# Shaping a minibinder against an HNH endonuclease

The target is an HNH endonuclease, or possibly one domain of it: MKHKRIMSKKTINEIRSTRCEICGQRTNIEPHHINTRGSGGGDIRENLIQLCTQCHINTHSGQYPTKDDCLNKVAEREGITYDEVYAINRRAMGYEV

The starting design is a minibinder of 83 residues: MIELLSRDENDRYISFAYRLEYKGKSYRVMISIDKKTGLIDVILMNEDDYDAILLRQSKTSKESLDEQVARALKEVKEFIDKQ

The predicted pose of the binder on its target:
């Protein structure tokens, strides 16, 4: 069964930051999909974190920030719990909660 | 077309961000060199939707830094061509 990924340039633009949400660095800040598009991850606030080049590199290579580190930071940003962020992402990807 | 957008360096890492225009699409290429371990990591990101992958992790060599970066960028183009 195929679930359509949520696509939203509006959401991506809304969450843009001048600083890396993990380390505070100001250069080359681009959105990172915490759940990848290949996994069904979409353009929702709970799946997006703004990262500098090195944090992008590190998270993709299995270093800090880990997926859990990113989800915890997103939970803090959105004012909800980690479990809520996790559940929201699961529902957006088409899984039952 | 390829354009350097930023170069950042600290005691451990040298990192580069490039904009690559190739075959009608725009990409962000992020390259990091870990000075302690000698590992080079390359991320390719599509600027249309910000989908990104870790393309390669390799080791530094006797080549100059500029040559290693140039080789990484050539490999990115080769990867794109295979898609």
């Amino acid at each position: 069964m195929k679930h359509k990924r949520i696509m939203s340039k509006k959401t991506i633009n809304e969450i843009r930051s001048t600083r890396c949400e993990i380390c505070g660095q100001r250069t080359n800040i681009e959105p990172h999909h915490i759940n990848t598009r290949g996994s069904g991850g979409g353009d929702i606030r709970e799946n997006l974190i703004q990262l500098c080049t090195q944090c992008h590199i590190n998270t993709h290579s299995g270093q800090y920030p880990t997926k859990d580190d990113c989800l915890n930071k997103v939970a803090e940003r959105e004012g909800i719990t980690y479990d809520e962020v996790y559940a929201i992402n699961r529902r957006a990807m088409g899984y039952e909660v | 077309m390829i354009e350097l957008l930023s170069r950042d360096e600290n005691d451990r890492y040298i990192s580069f961000a490039y904009r690559l225009e190739y075959k009608g699409k725009s990409y962000r290429v992020m390259i990091s060199i870990d000075k302690k371990t000698g590992l080079i990591d390359v991320i390719l990101m599509n600027e249309d939707d910000y989908d990104a992958i870790l393309l390669r992790q390799s080791k530094t060599s006797k080549e100059s830094l500029d040559e290693q970066v140039a080789r990484a960028l050539k490999e990115v183009k080769e990867f794109i061509d295979k898609q």

The binder lays its strands across a site built from target helix residues Thr53, Gln54, His56, Ile57, His60 and Ser61, loop residues Thr27 and Asn28, and strand residues Glu30 and Pro31. Target Ile12, Arg16 and Arg37 also take part. All structures here, and all verdicts on binding, are computed rather than measured.

Each trial alters the template, meaning the best design so far. Changes are always in the binder, and residues belong to the binder unless marked as the target's.

## The strands facing the target helix

Q: Ser32, on strand 3, hydrogen-bonds to target Gln54 and rests against target Ile57. Does S32F make this a weaker binder?

A: Yes, it is predicted to be far weaker. No reliable bound arrangement emerges, so the new contacts are unknown. A phenyl ring is probably too bulky this close to the helix.

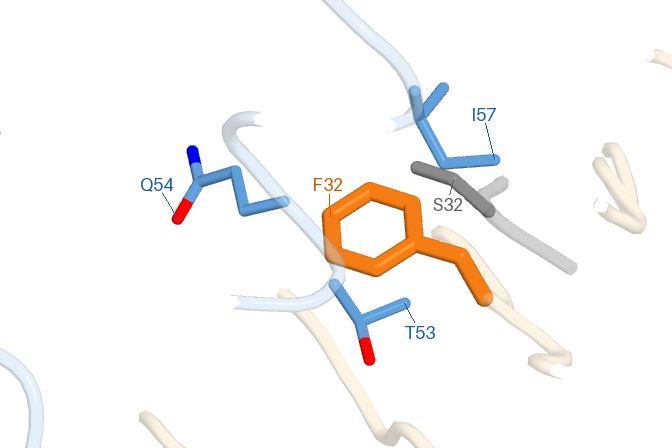
S32F beside target Thr53, Gln54 and Ile57, with the old side chain gray, the new one orange and target residues blue. Here and below, any dashes link polar atoms that lie close in one sampled model; the description keeps to bonds found in a majority of the models.

Q: Phe16, Ile31 and Ala52 only graze target Thr53, Ile57 and His60, respectively. Gain, loss or no change from F16L+I31P+A52I?

A: A predicted loss. Ile52 settles against target His60, but Arg28 loses its hydrogen bond to target Asn28 and Met30 leaves target His56. Proline lacks the backbone NH used in strand pairing and may distort strand 3, though no single change can be blamed.

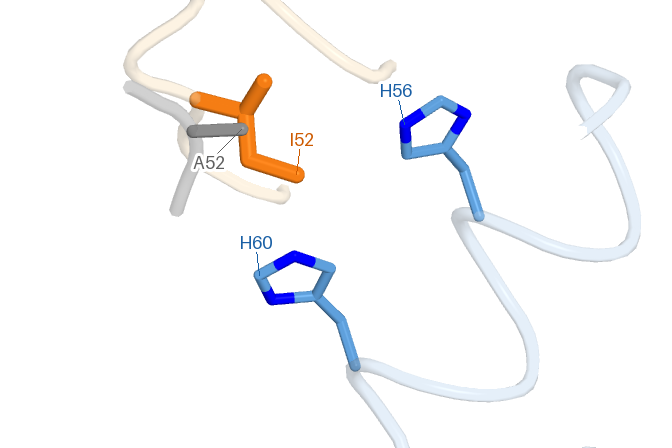
A52I with target His56 and His60.

Q: Met30 contacts target Thr53 and His56, Ile43 lies against target His56, Ile57 and His60, and Phe16 brushes target Thr53. Does F16L+M30Y+I43F compromise binding?

A: Yes, predicted binding is severely compromised, and the binder cannot be placed with confidence. Two new aromatic rings may overfill the middle of the interface, although their effects are not separated.

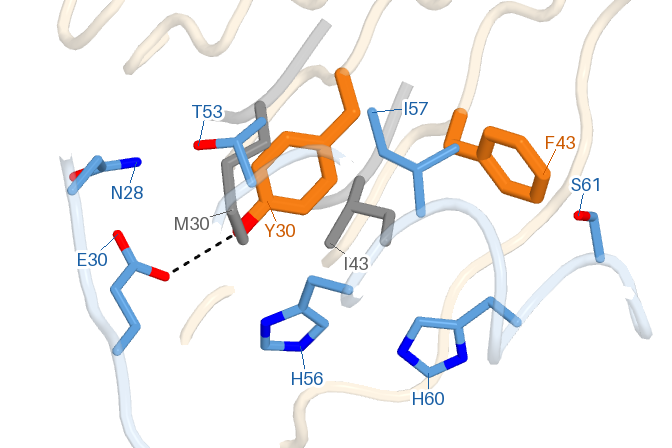
M30Y and I43F amid target residues including Thr53, His56, Ile57 and His60.

Q: The template still has Ser32, bonded to target Gln54 and touching target Ile57. What is the expected effect of S32N?

A: It is expected to diminish binding. Asn32 keeps the contact with target Ile57 but not the hydrogen bond. Taken with phenylalanine, this suggests that the position tolerates added size poorly, even in a polar side chain.

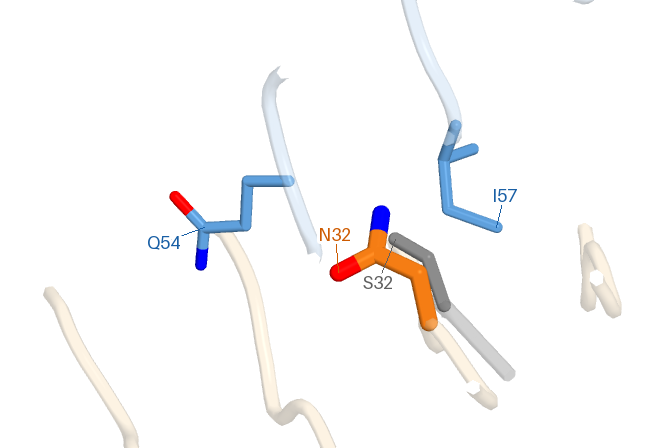
S32N with target Gln54 and Ile57.

## Along strand 5

Q: Ile53 has no lasting contact with the target. Does I53N weaken the binder?

A: No, predicted binding is about the same, and the template keeps isoleucine. Asn53 does not engage the target either, which probably explains why polarity matters so little here.

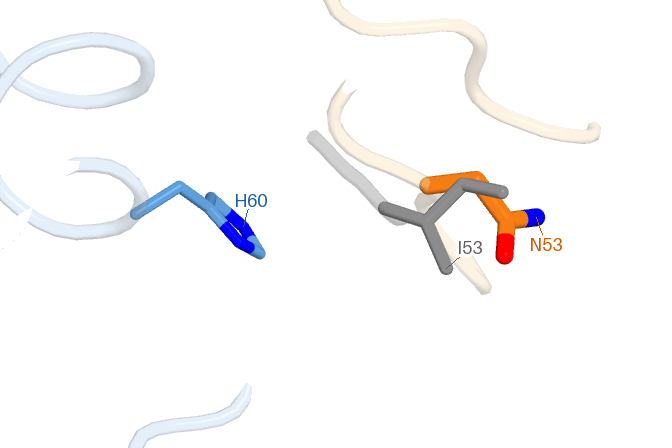
I53N with target His60.

Q: Tyr50 sits against target Ile12 and Pro31 and hydrogen-bonds to target Arg16. Gain, loss or no change from Y50H?

A: A large predicted loss. His50 still meets target Ile12 and Pro31, but the bond to target Arg16 is gone. The shorter histidine apparently cannot match the reach of tyrosine's hydroxyl.

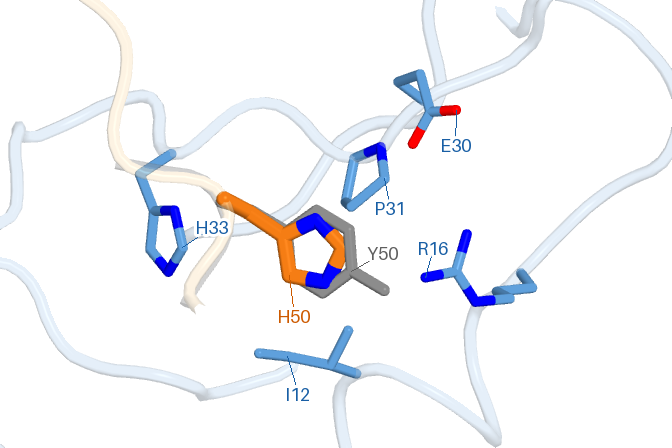
Y50H with target Ile12, Arg16, Glu30, Pro31 and His33.

Q: Ala52 makes only glancing contact with target His60. Can you tell me if A52G compromises binding?

A: Yes, modelled binding is compromised. Gly52 makes the same faint contact, so the contacts offer no explanation. Glycine's flexibility may loosen the strand.

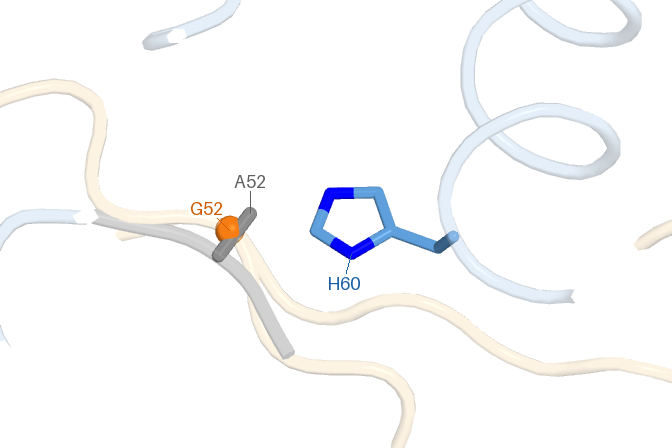
A52G beside target His60.

Q: Asp51 lies against target Arg37. In short, what is the expected effect of D51L?

A: It is expected to diminish binding greatly, and no trustworthy complex is found. A carboxylate suits a positively charged arginine, and leucine presumably forfeits that attraction.

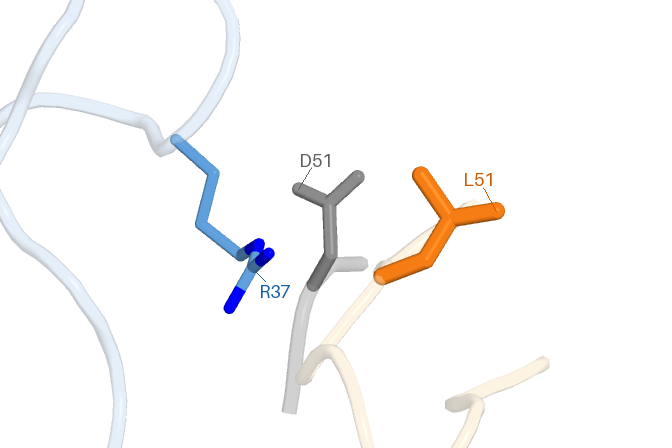
D51L beside target Arg37.

## Margins of the contact surface

Q: Ile31, on strand 3, just brushes target Ile57. Does I31Y make the binder weaker?

A: Yes, weaker by prediction. Tyr31 remains marginal and Met30 gains contact with target Ile57, so the contacts do not account for the loss. The larger ring may disturb the binder's own fold.

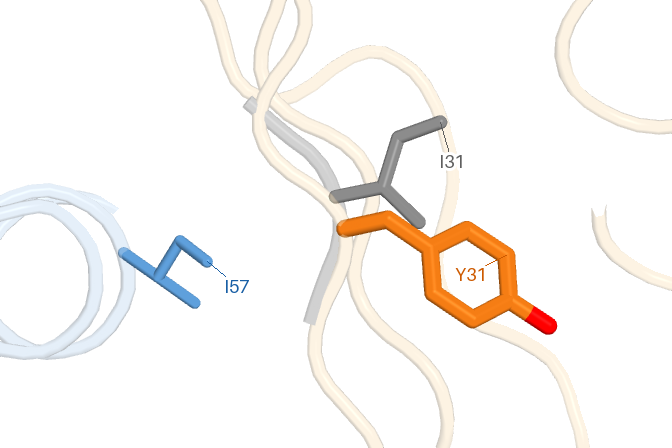
I31Y with target Ile57.

Q: Glu47 sits in a loop without any consistent target contact. Gain, loss or no change from E47M?

A: A predicted gain, and E47M joins the template. Met47 lightly touches target Glu30, while Tyr50 now also leans on target Arg16. With so little direct contact, the benefit may come from removing a negative charge near the target's glutamate.

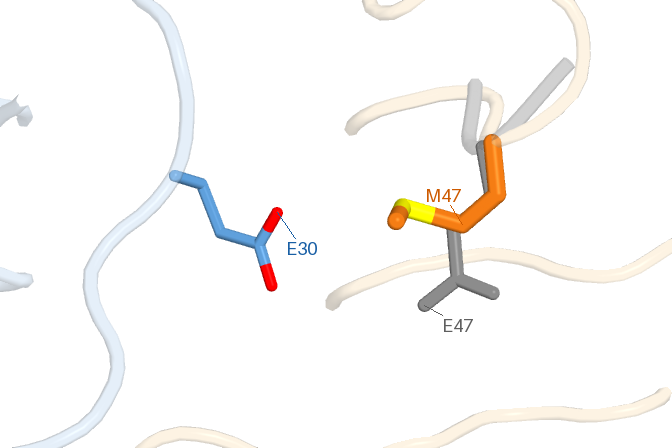
E47M near target Glu30.

## Between the target's loop and helix

Q: Ser6 skims target Thr27, Asn28 and Thr53, Phe16 grazes target Thr53, and Met30 rests on target Thr53 and His56. Does S6V+F16L+M30N compromise binding?

A: Yes, computed binding is compromised. Val6 contacts target Thr27 and Asn28, and Asn30 meets target Thr53 and Ile57 while hydrogen-bonding to target His56. However, Ala17 parts from target Asn28 and Ile43 from target His56. A short amide may replace methionine's nonpolar surface poorly, but the changes are not tested separately.

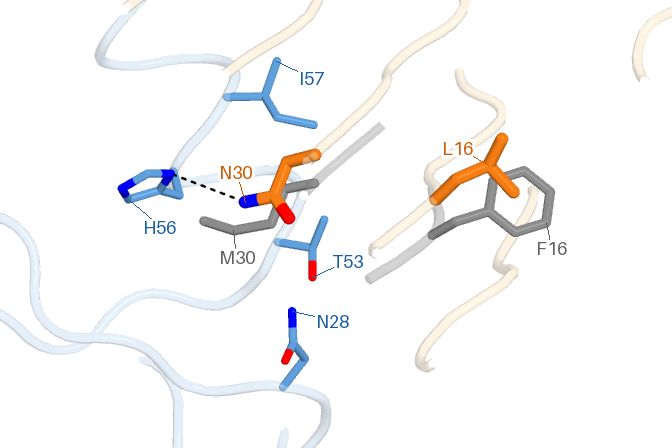
M30N and F16L with target Asn28, Thr53, His56 and Ile57.

Q: In this template Asp8, on strand 1, hydrogen-bonds to target Gln25 and Thr27. What effect should we expect from D8H?

A: Essentially none is expected, so Asp8 stays. His8 bonds to target Gln25 and lies against both loop residues. That added contact may offset the lost bond to target Thr27.

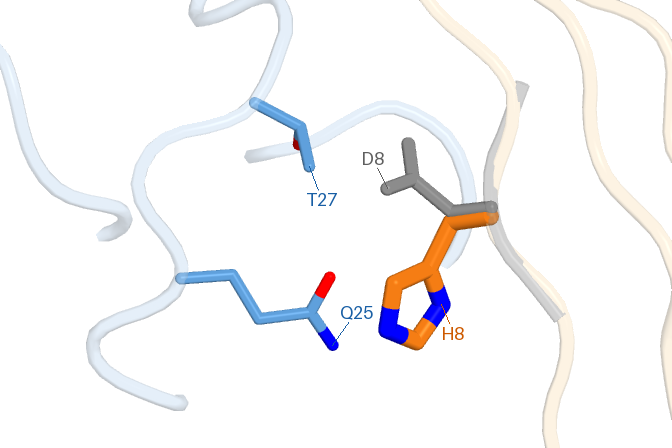
D8H with target Gln25 and Thr27.

Q: Ala17, on strand 2, nestles against target Asn28. Does A17V weaken the binder?

A: Yes, it is predicted to be much weaker. Val17 contacts target Thr53 instead. Ser6 gains a hydrogen bond to target Asn28, but Asp8 loses its bonds to the target loop and Arg28 its salt bridge to target Glu30. The branched side chain probably nudges the binder out of alignment.

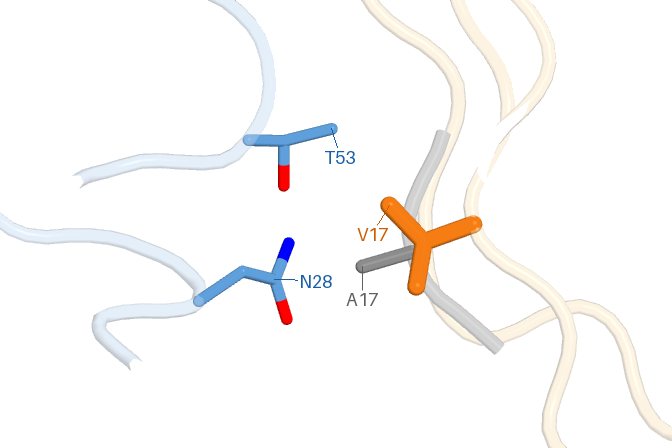
A17V with target Asn28 and Thr53.

## The polar rim

Q: Asp41, on strand 4, touches target Ile57. Gain, loss or no change from D41Q?

A: A computed gain, so D41Q enters the template alongside E47M. Gln41 keeps that contact and adds a hydrogen bond to target Ser61, while Asp8 settles against target Thr27. The extra reach probably brings a polar group within bonding distance, and shedding the negative charge may also help.

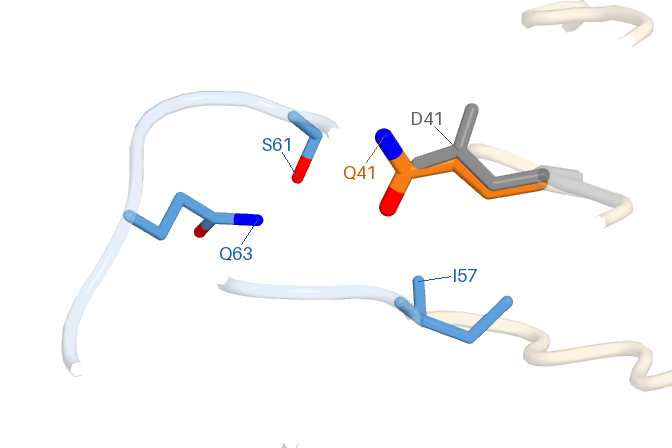
D41Q with target Ile57, Ser61 and Gln63.

Q: Arg28, on strand 3, hydrogen-bonds to target Asn28 and forms a salt bridge with target Glu30. Can you tell me if R28K compromises binding?

A: No, predicted binding is intact, though no better, and Arg28 stays. Lys28 preserves both interactions, while Ile43 slips off target His56. A positive charge on a long side chain seems to be what counts.

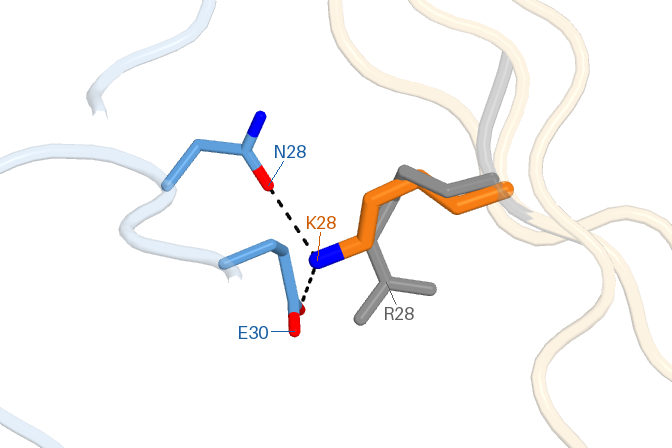
R28K with target Asn28 and Glu30.

Q: Tyr13 rests on target Gln54, and Ser32 hydrogen-bonds to it. Ser32 and Gln41 both touch target Ile57, and Gln41 bonds to target Ser61. What is the expected effect of Y13N+S32G+Q41K?

A: It is expected to enhance binding, and all three changes enter the template. Lys41 lies along target Ile57 and Ser61 and hydrogen-bonds to target Ser61 and Gln63. Asn13 still contacts target Gln54, whereas Gly32 gives up serine's bond. Ala17 and Met30 gain contacts with the target helix, although Arg28 loses its bond to target Asn28. Lysine's reach and the room left by glycine may both help, but neither is isolated.

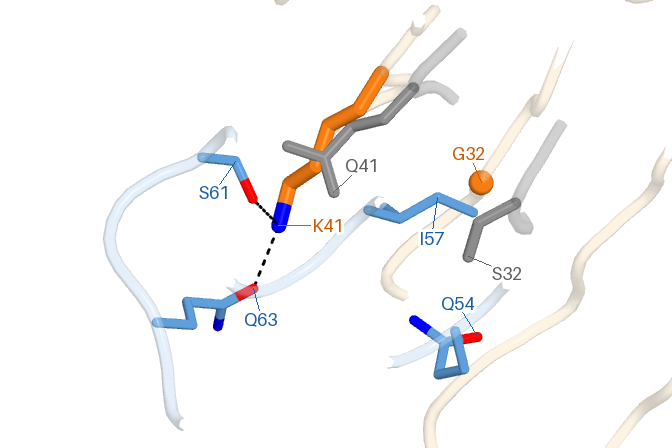
Q41K and S32G with target Gln54, Ile57, Ser61 and Gln63.

Q: Asp8 now only skims target Gln25 and Thr27. Does D8E make the binder weaker?

A: No, predicted binding is about the same, and Asp8 is kept. The longer Glu8 hydrogen-bonds to both residues, while Ala17 loses contact with target Asn28. Bonds at this edge may add little because water competes for them.

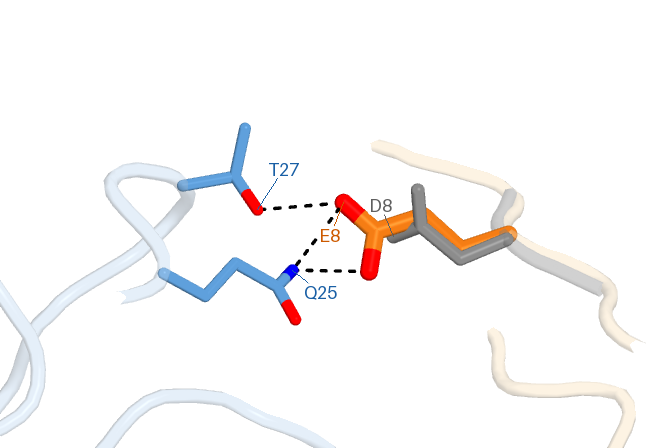
D8E with target Gln25 and Thr27.

## The whole interface

The best design carries Y13N+S32G+D41K+E47M and is predicted to bind far better than the start, with a confidently modelled interface.

Its sequence is: MIELLSRDENDRNISFAYRLEYKGKSYRVMIGIDKKTGLIKVILMNMDDYDAILLRQSKTSKESLDEQVARALKEVKEFIDKQ

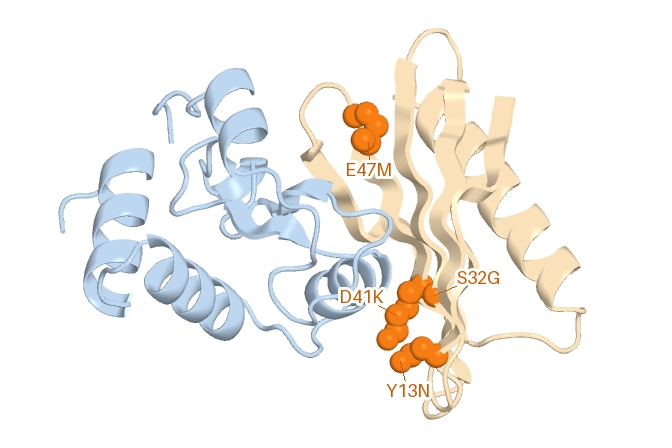
The final complex, with the target pale blue, the binder pale orange and side chains that differ from the start as orange spheres.

The predictions favor a nonpolar middle, with Met30, Ile43 and Leu54 covering the target helix from Thr53 to Ser61. Beside it they favor small residues: alanine at position 17, and serine or glycine at 32.

Around that middle, they favor polar groups matched to their partners. Position 28 suits arginine or lysine opposite target Glu30, and methionine does better than glutamate at 47 near the same charge. Position 41 suits a long hydrogen-bond donor reaching target Ser61 and, with lysine, target Gln63, which Asp34 also bonds to. Tyr50 supplies a ring for target Ile12 and Pro31 and a hydrogen bond for target Arg16, while Asp51 complements target Arg37. Positions 8 and 53 tolerate the replacements tried.

The predictions argue against added bulk at 17 or 32, tyrosine at 31, histidine at 50, leucine at 51 and glycine at 52. Proline at 31, asparagine at 30 and aromatic rings at 30 and 43 are also suspect, though that evidence comes only from combined changes.